# Nanobody design against a DUF3298 domain-containing protein

The target is a DUF3298 domain-containing protein from Mycobacteriaceae.

Target sequence: MDDGELPGGFGSGVTRIGSGVVAGRIVLLWYGKGAAHPNQSLGTVVIATHTATPITVDDLYQDRAAAQARLRTLLPQLDTSGRLNESAVSGEDIDANWLPTSSGLEVYVSVAHVMGDYVVVTVPWDQIADQLRPGMLDVLRAD

Starting nanobody, numbered sequentially along the chain: DVQLQASGGGSVQAGGSLRLSCVASQNVSSFDSVGWYRQVPGSQRERVALIFKDRTFYAGSVEGRFTISRDNAKNSIYLQMNNLKPEDSAVYYCRAGKTRIYWGQGTQVTVSS

This is the structural model for those sequences.
């Protein structure tokens, strides 16, 4: 399969090299058997530099269910593309693909192919920081 | 700062048509996203129609009856509403987005049976 790029210019690559984490995403373009159009698959990874181990969504949030509830409210409100609605954010794994940025938590929401496969929304840190495990924000934002 | 001015609402009998207009204070081609939303009192705003980059999306309840368009020369966004039904009665809002989200003021559409 080939390299893909999500709407908004989000391709594969290392997205952050900080003192606390190294992070990146992979976007792949592929055809399902019998499909008339290609599909895109996305993976994100955030590696804690001190341990050389992944930070998963289960490591990220103090209470994952509470964080998901917050995201279901925030993501459609912050989505400048207008593609997210209540149905698009109702899934149990809406928080699974994420990357830290200088301005906030970049969340990748899976949507139907006609909508671009994923919608990318950045949640400002001050709107989600209280949901993170103690000390996690400092690790994610360390330069 | 961006301002959006919506107009074209009114009262119409079922089966009729209306065209909503939304004029932007800056070039509409600069937005990645333009759309129309509607709200009935006591409910959340629902997306009716959206242009995102080069693609257009409609709510299932209006598909085939409504058409969103953008006219860059007039800095305007339109919603052509045909074959209107009483359930289309709502306040309609235009919306534009790129780095921020901008909302127009609402325009009332009332469809009588």
């Amino acid at each position: 399969m080939d390299d893909g790029e999500l709407p908004g210019g989000f391709g594969s690559g290392v997205t952050r090299i900080g003192s606390g984490v190294v992070a990146g995403r992979i976007v792949l373009l592929w055809y399902g058997k019998g499909a008339a159009h290609p599909n895109q698959s996305l993976g994100t990874v955030v590696i804690a530099t001190h341990t050389a181990t992944p930070i998963t969504v289960d490591d990220l949030y103090q209470d994952r269910a509470a964080a998901q509830a917050r995201l279901r409210t925030l993501l459609p409100q912050l989505d400048t593309s207008g593609r997210l609605n209540e149905s698009a954010v109702s899934g149990e794994d809406i928080d699974a693909n994420w990357l830290p940025t200088s301005s906030g938590l970049e969340v990748y929401v899976s949507v139907a192919h006609v909508m671009g496969d994923y919608v990318v929304v950045t949640v400002p840190w001050d709107q989600i920081a209280d949901q993170l495990r103690p000390g996690m924000l400092d690790v994610l934002r360390a330069d | 700062d961006v301002q959006l001015q919506a107009s074209g609402g009114g009262s119409v009998q079922a089966g009729g048509s209306l065209r909503l207009s939304c004029v932007a204070s800056q070039n509409v081609s600069s937005f990645d996203s333009v759309g129309w939303y509607r709200q009935v009192p006591g409910s959340q705003r629902e997306r009716v129609a959206l242009i995102f980059k080069d693609r257009t999306f409609y709510a299932g309840s209006v598909e085939g009856r409504f058409t969103i368009s953008r006219d860059n020369a007039k800095n305007s966004i339109y919603l052509q509403m045909n074959n209107l039904k009483p359930e289309d009665s709502a306040v309609y809002y235009c919306r534009a987005g790129k780095t921020r989200i901008y909302w127009g003021q609402g325009t009332q559409v009332t469809v009588s049976s």

All structures and binding effects here are computed predictions that only experiments could confirm.

## CDR3 and CDR2 along the target's Thr80 loop

Step 1. What do the replacements T99I and I101V do in the binder's CDR3?

Result: They are predicted to weaken binding greatly. In the parent, the best design so far, Ile101 packs against target Thr80 while Thr99 only grazes it. The variant has no reliable placement. Shorter valine may cover Thr80 less well, but either replacement could be responsible.

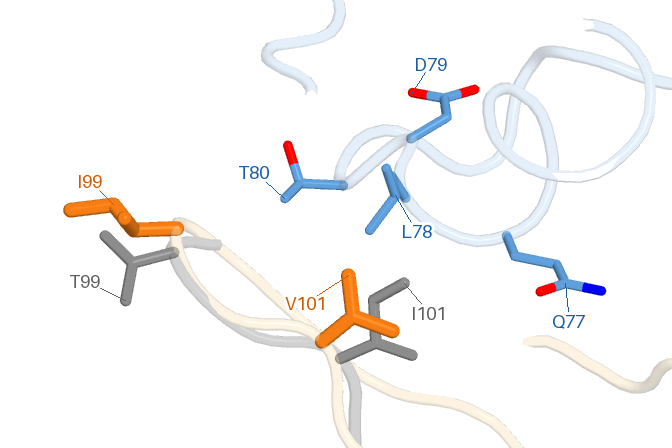
I101V and T99I near target Gln77 to Thr80, with old side chains gray, new ones orange and target residues blue. Only one of the repeated predictions is pictured each time, with dashes for its possible hydrogen bonds; only those that persist from model to model count as bonds in the text.

Step 2. How does the binder fare with F52Y in CDR2 and K98T in CDR3?

Result: It comes out ahead in the prediction and becomes the parent. Tyr52 keeps phenylalanine's packing against target Ser81 and Arg83 but loses Pro7. Binder position 98 retains its backbone hydrogen bond to target Thr80, and binder Ser33 gains a bond to that residue's backbone, which may explain the benefit.

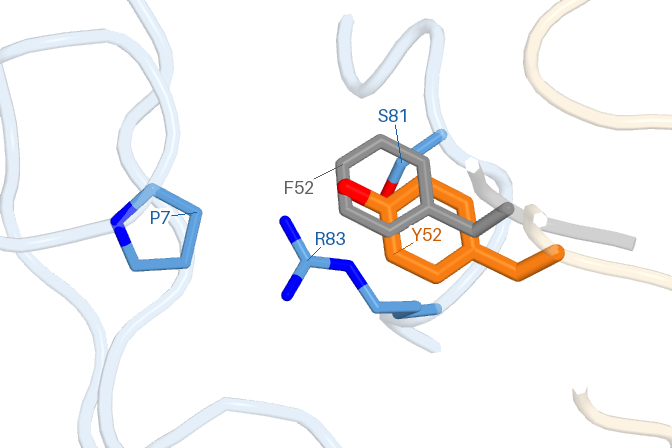
F52Y beside target Pro7, Ser81 and Arg83.

## Hydrogen bonds to the target backbone

Step 3. What follows from R95M and T98P in CDR3?

Result: Predicted binding is much weaker, so the parent stays. Its Arg95 hydrogen-bonds to the backbone of target Asp79 and Thr80, and its Thr98 backbone bonds to Thr80. Methionine lacks arginine's donor groups, and proline constrains the loop. Either could explain why the variant cannot be placed with confidence.

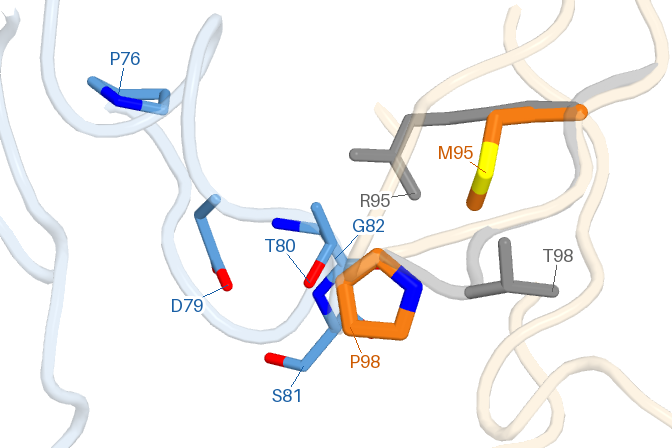
R95M and T98P overlaid on the parent's pose, near target Pro76 and Asp79 to Gly82.

Step 4. What about S33A in CDR1 with T98V in CDR3?

Result: The pair comes out far behind in the prediction, with no dependable binding arrangement. Alanine removes the hydroxyl through which binder Ser33 probably bonds to the backbone of target Thr80 and Ser81. Valine could in principle keep position 98's backbone bond, but its effect is not isolated.

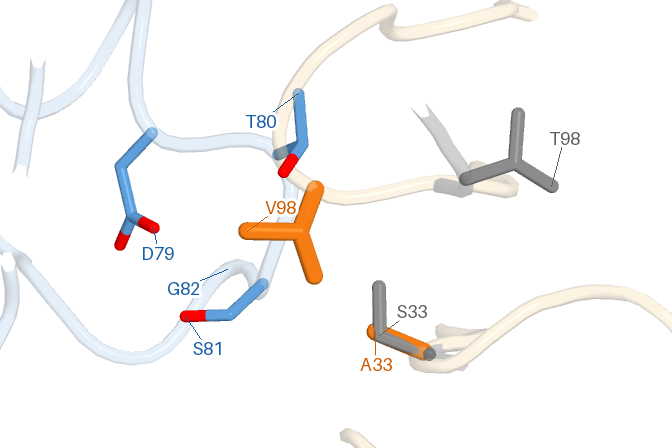
S33A and T98V superimposed on the parent's pose, beside target Asp79 to Gly82.

Step 5. How do R95Y and R100Q in CDR3 compare with the parent?

Result: They are predicted to weaken binding sharply, leaving the complex uncertain. Binder Arg100 hardly reaches target Thr80, so Arg95 is the likelier loss. One tyrosine hydroxyl probably cannot reproduce arginine's bonds to the target backbone.

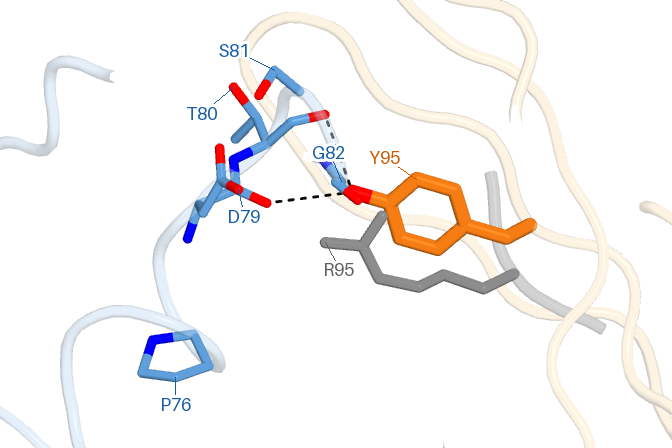
R95Y near target Pro76 and Asp79 to Gly82.

## The target's Val114 and Met115 patch and Thr80 loop

Step 6. What happens with F57D in CDR2 and T98K in CDR3?

Result: Predicted binding is about level, and the parent is retained. Binder Phe57 lies against target Val114 and Met115, whereas aspartate meets only Met115. Binder Arg55 picks up packing against Met115, perhaps compensating, and Lys98 keeps the backbone bond to target Thr80. A ring at position 57 appears dispensable.

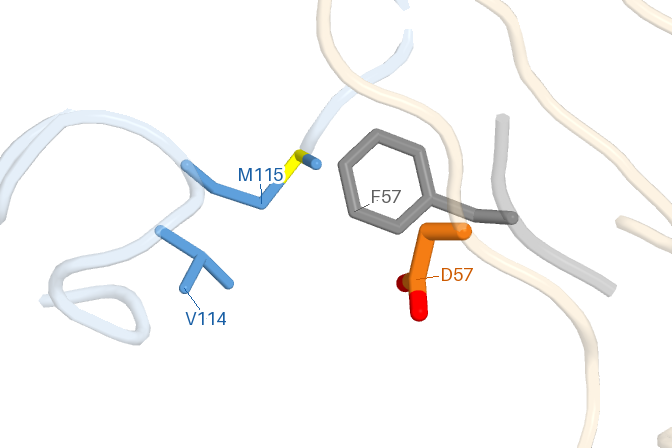
F57D beside target Val114 and Met115.

Step 7. Where do S33T in CDR1 and F57Y in CDR2 leave the binder?

Result: It comes out far behind in the prediction, and its new contacts cannot be trusted. Threonine keeps a hydroxyl but adds a methyl that might crowd target Ser81. Tyrosine adds a polar group beside nonpolar target Val114 and Met115, although aspartate's tolerance there argues against polarity alone as the cause.

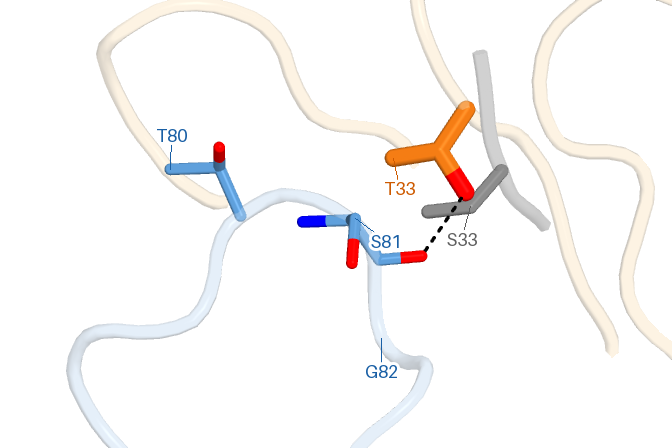
S33T beside target Thr80, Ser81 and Gly82.

Step 8. What if F57Y accompanies I101S in CDR3?

Result: This is also predicted to weaken binding greatly, with no clear docking position. The parent's Ile101 rests against target Leu78 and Thr80, packing that small, polar serine would probably lose. Tyr57, shared with step 7, may contribute through its extra length.

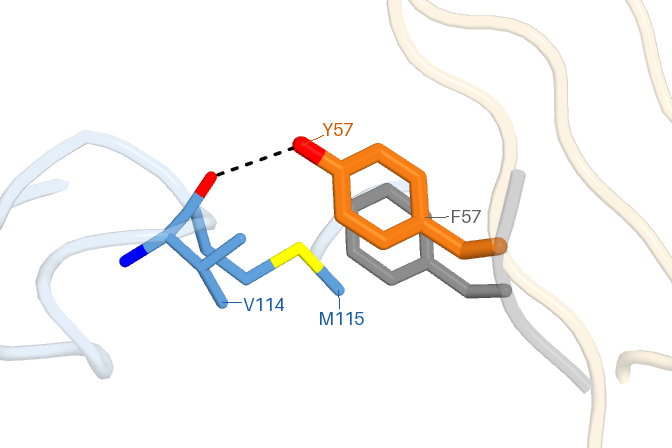
F57Y beside target Val114 and Met115.

## Around target Ser81 and Arg83

Step 9. What is the effect of Y52W in CDR2 with R100G in CDR3?

Result: The pair is predicted to strengthen binding, and both replacements carry forward. Trp52 keeps tyrosine's contacts with target Ser81 and Arg83 and also reaches Pro7 and Met115. Gly100, like arginine, only skims target Thr80, while binder Thr98 loses its backbone bond there. The broader ring plausibly supplies the gain, though glycine may help.

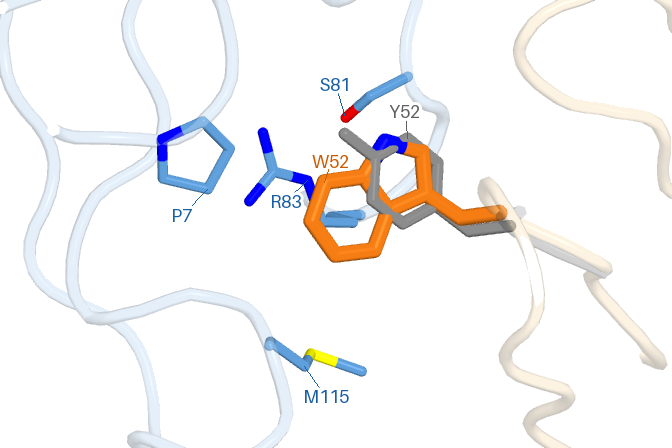
Y52W among target Pro7, Ser81, Arg83 and Met115.

Step 10. How does the binder respond to S33D in CDR1 and G97Q in CDR3?

Result: It falls far behind in the prediction and lacks a credible pose. Aspartate cannot donate serine's hydrogen bonds to the backbone of target Thr80 and Ser81. Glutamine adds bulk where glycine just brushes Thr80. Either change may disrupt the fit.

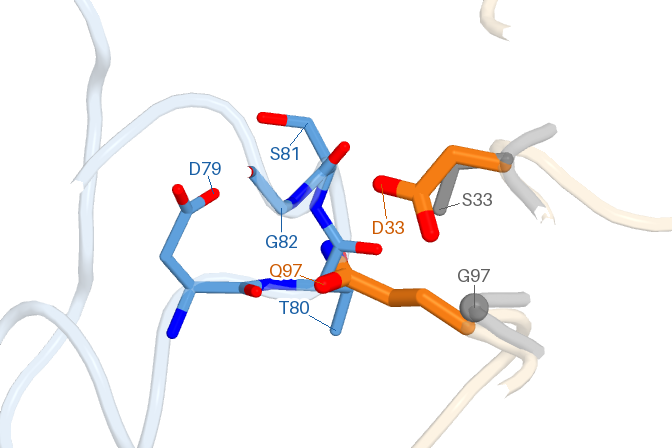
G97Q and S33D laid onto the parent's pose, near target Asp79 to Gly82.

Step 11. What do R95N and G97S do in CDR3?

Result: Binding is predicted to weaken markedly, and the placement is unresolved. Asparagine can donate hydrogen bonds but may be too short to reach target Asp79 and Thr80 as arginine does. Serine could also restrict the binder's loop.

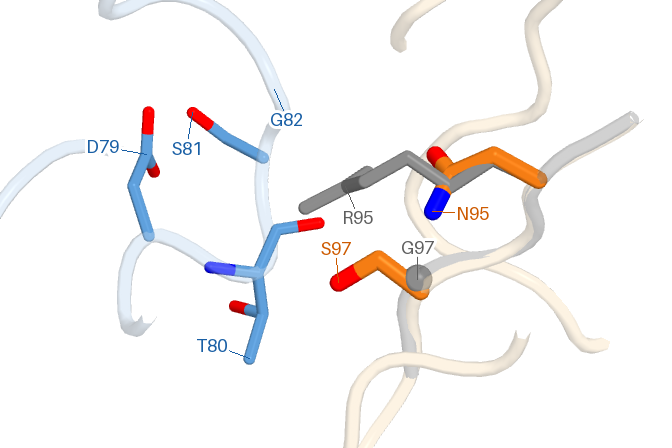
R95N and G97S overlaid on the parent's pose, beside target Asp79 to Gly82.

## CDR2 at target Met115, CDR3 at Thr80

Step 12. What comes of R55E and F57P in CDR2?

Result: The variant comes out ahead in the prediction and is the new parent. Binder position 55 trades a hydrogen bond to target Val114's backbone for packing against Val114 and Met115. Pro57 keeps only phenylalanine's Met115 contact, and binder Trp52 leaves target Ser81. These contacts do not clearly explain the gain, although proline might steady the loop.

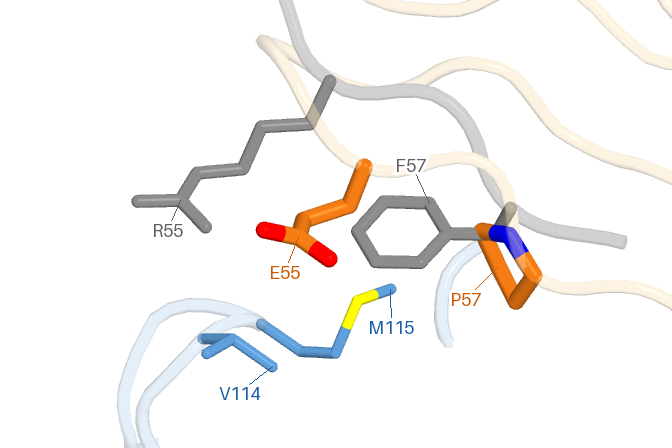
R55E and F57P beside target Val114 and Met115.

Step 13. How do W52Y and T98K fare in this parent?

Result: They come out behind in the prediction and are dropped. Tyr52 keeps target Arg83 and Met115 but exchanges Pro7 for Ser81. Lys98 makes a backbone bond to target Thr80, which threonine scarcely contacts. Together with step 9, this suggests that tryptophan's reach matters more than that bond.

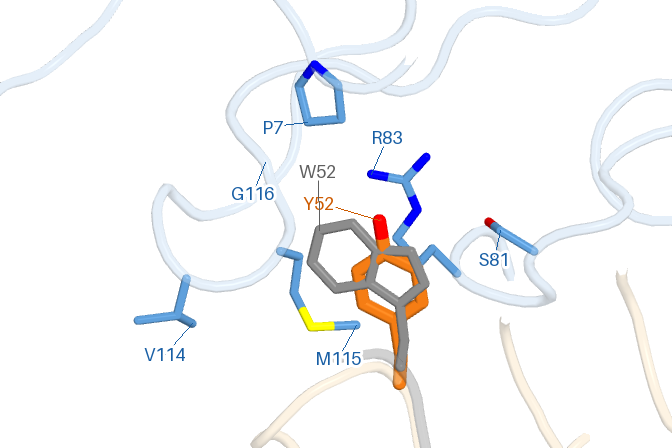
W52Y among target Pro7, Ser81, Arg83 and Val114 to Gly116.

Step 14. What if W52Y is paired with G100I?

Result: Predicted binding weakens greatly, and no trustworthy complex emerges. Tyrosine shrinks the ring that meets target Pro7, Arg83 and Met115. The milder loss in step 13 suggests an added cost from bulky Ile100 near target Thr80, though position 98 also differs.

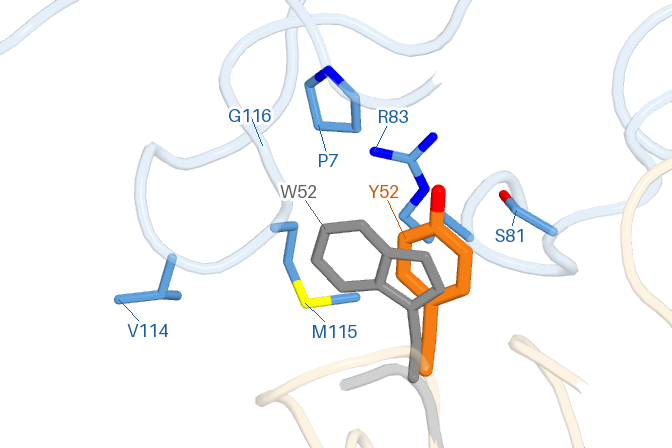
W52Y superimposed on the parent's pose, among target Pro7, Ser81, Arg83 and Val114 to Gly116.

Step 15. What do E55W in CDR2 and I101L in CDR3 bring?

Result: The variant comes out far behind in the prediction. Trp55 adds target Arg83 to glutamate's contacts, while Leu101 keeps target Thr80 but loses Leu78. Binder Trp52 regains target Ser81, and binder Thr98 its backbone bond. However, binder Arg47 and Pro57 lose packing against target Asn85 and Met115 respectively, and binder Arg95 loses its bond to target Thr80. The gains apparently cannot offset this rearrangement.

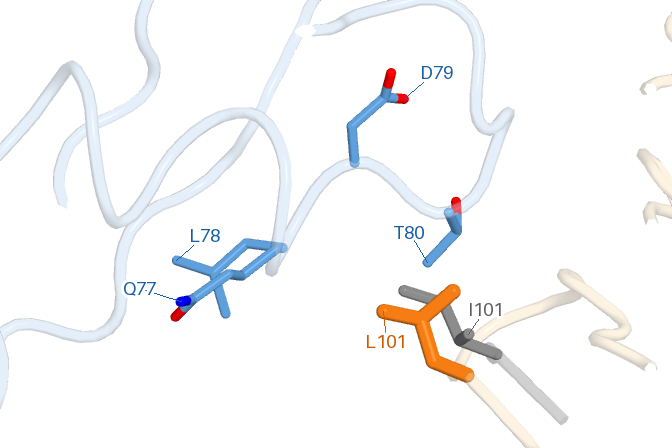
I101L near target Gln77 to Thr80.

## The whole interface

The best design comes from step 12 and is far ahead of the start in the prediction, with a confidently modelled interface. It carries F52W, R55E, F57P, K98T and R100G.

Final sequence: DVQLQASGGGSVQAGGSLRLSCVASQNVSSFDSVGWYRQVPGSQRERVALIWKDETPYAGSVEGRFTISRDNAKNSIYLQMNNLKPEDSAVYYCRAGTTGIYWGQGTQVTVSS

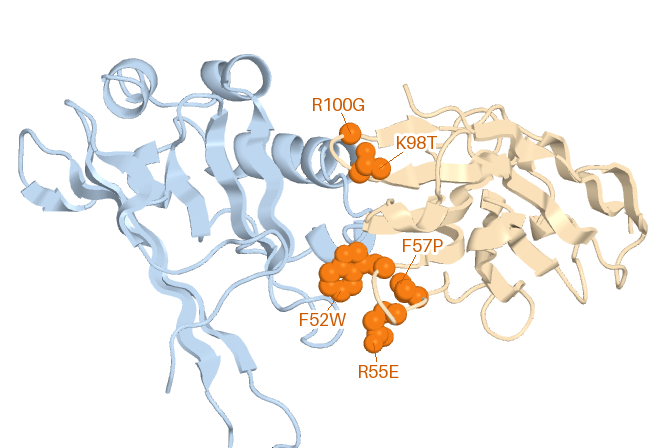
The final complex, with the target pale blue, the binder pale orange and side chains that differ from the start as orange spheres.

Because the replacements come in pairs, individual preferences are inferences. Along the target backbone from Asp79 to Arg83, the predictions favor hydrogen-bond donors: binder Ser33, Arg95 and framework Arg47. Binder Leu50 packs against target Gly82 and Arg83, though neither it nor Arg47 is varied.

On either side, the predictions favor packing: a broad aromatic at binder position 52 against target Pro7, Arg83 and Met115, the binder's Glu55 and Pro57 pair at target Val114 and Met115, and binder Ile101 against target Leu78 and Thr80. Thr98 and Gly100 accompany these with little direct contact. The predictions disfavor every tested pair that replaces binder Ser33, Arg95 or Ile101, even conservatively, as well as those introducing Tyr57 or Ile100.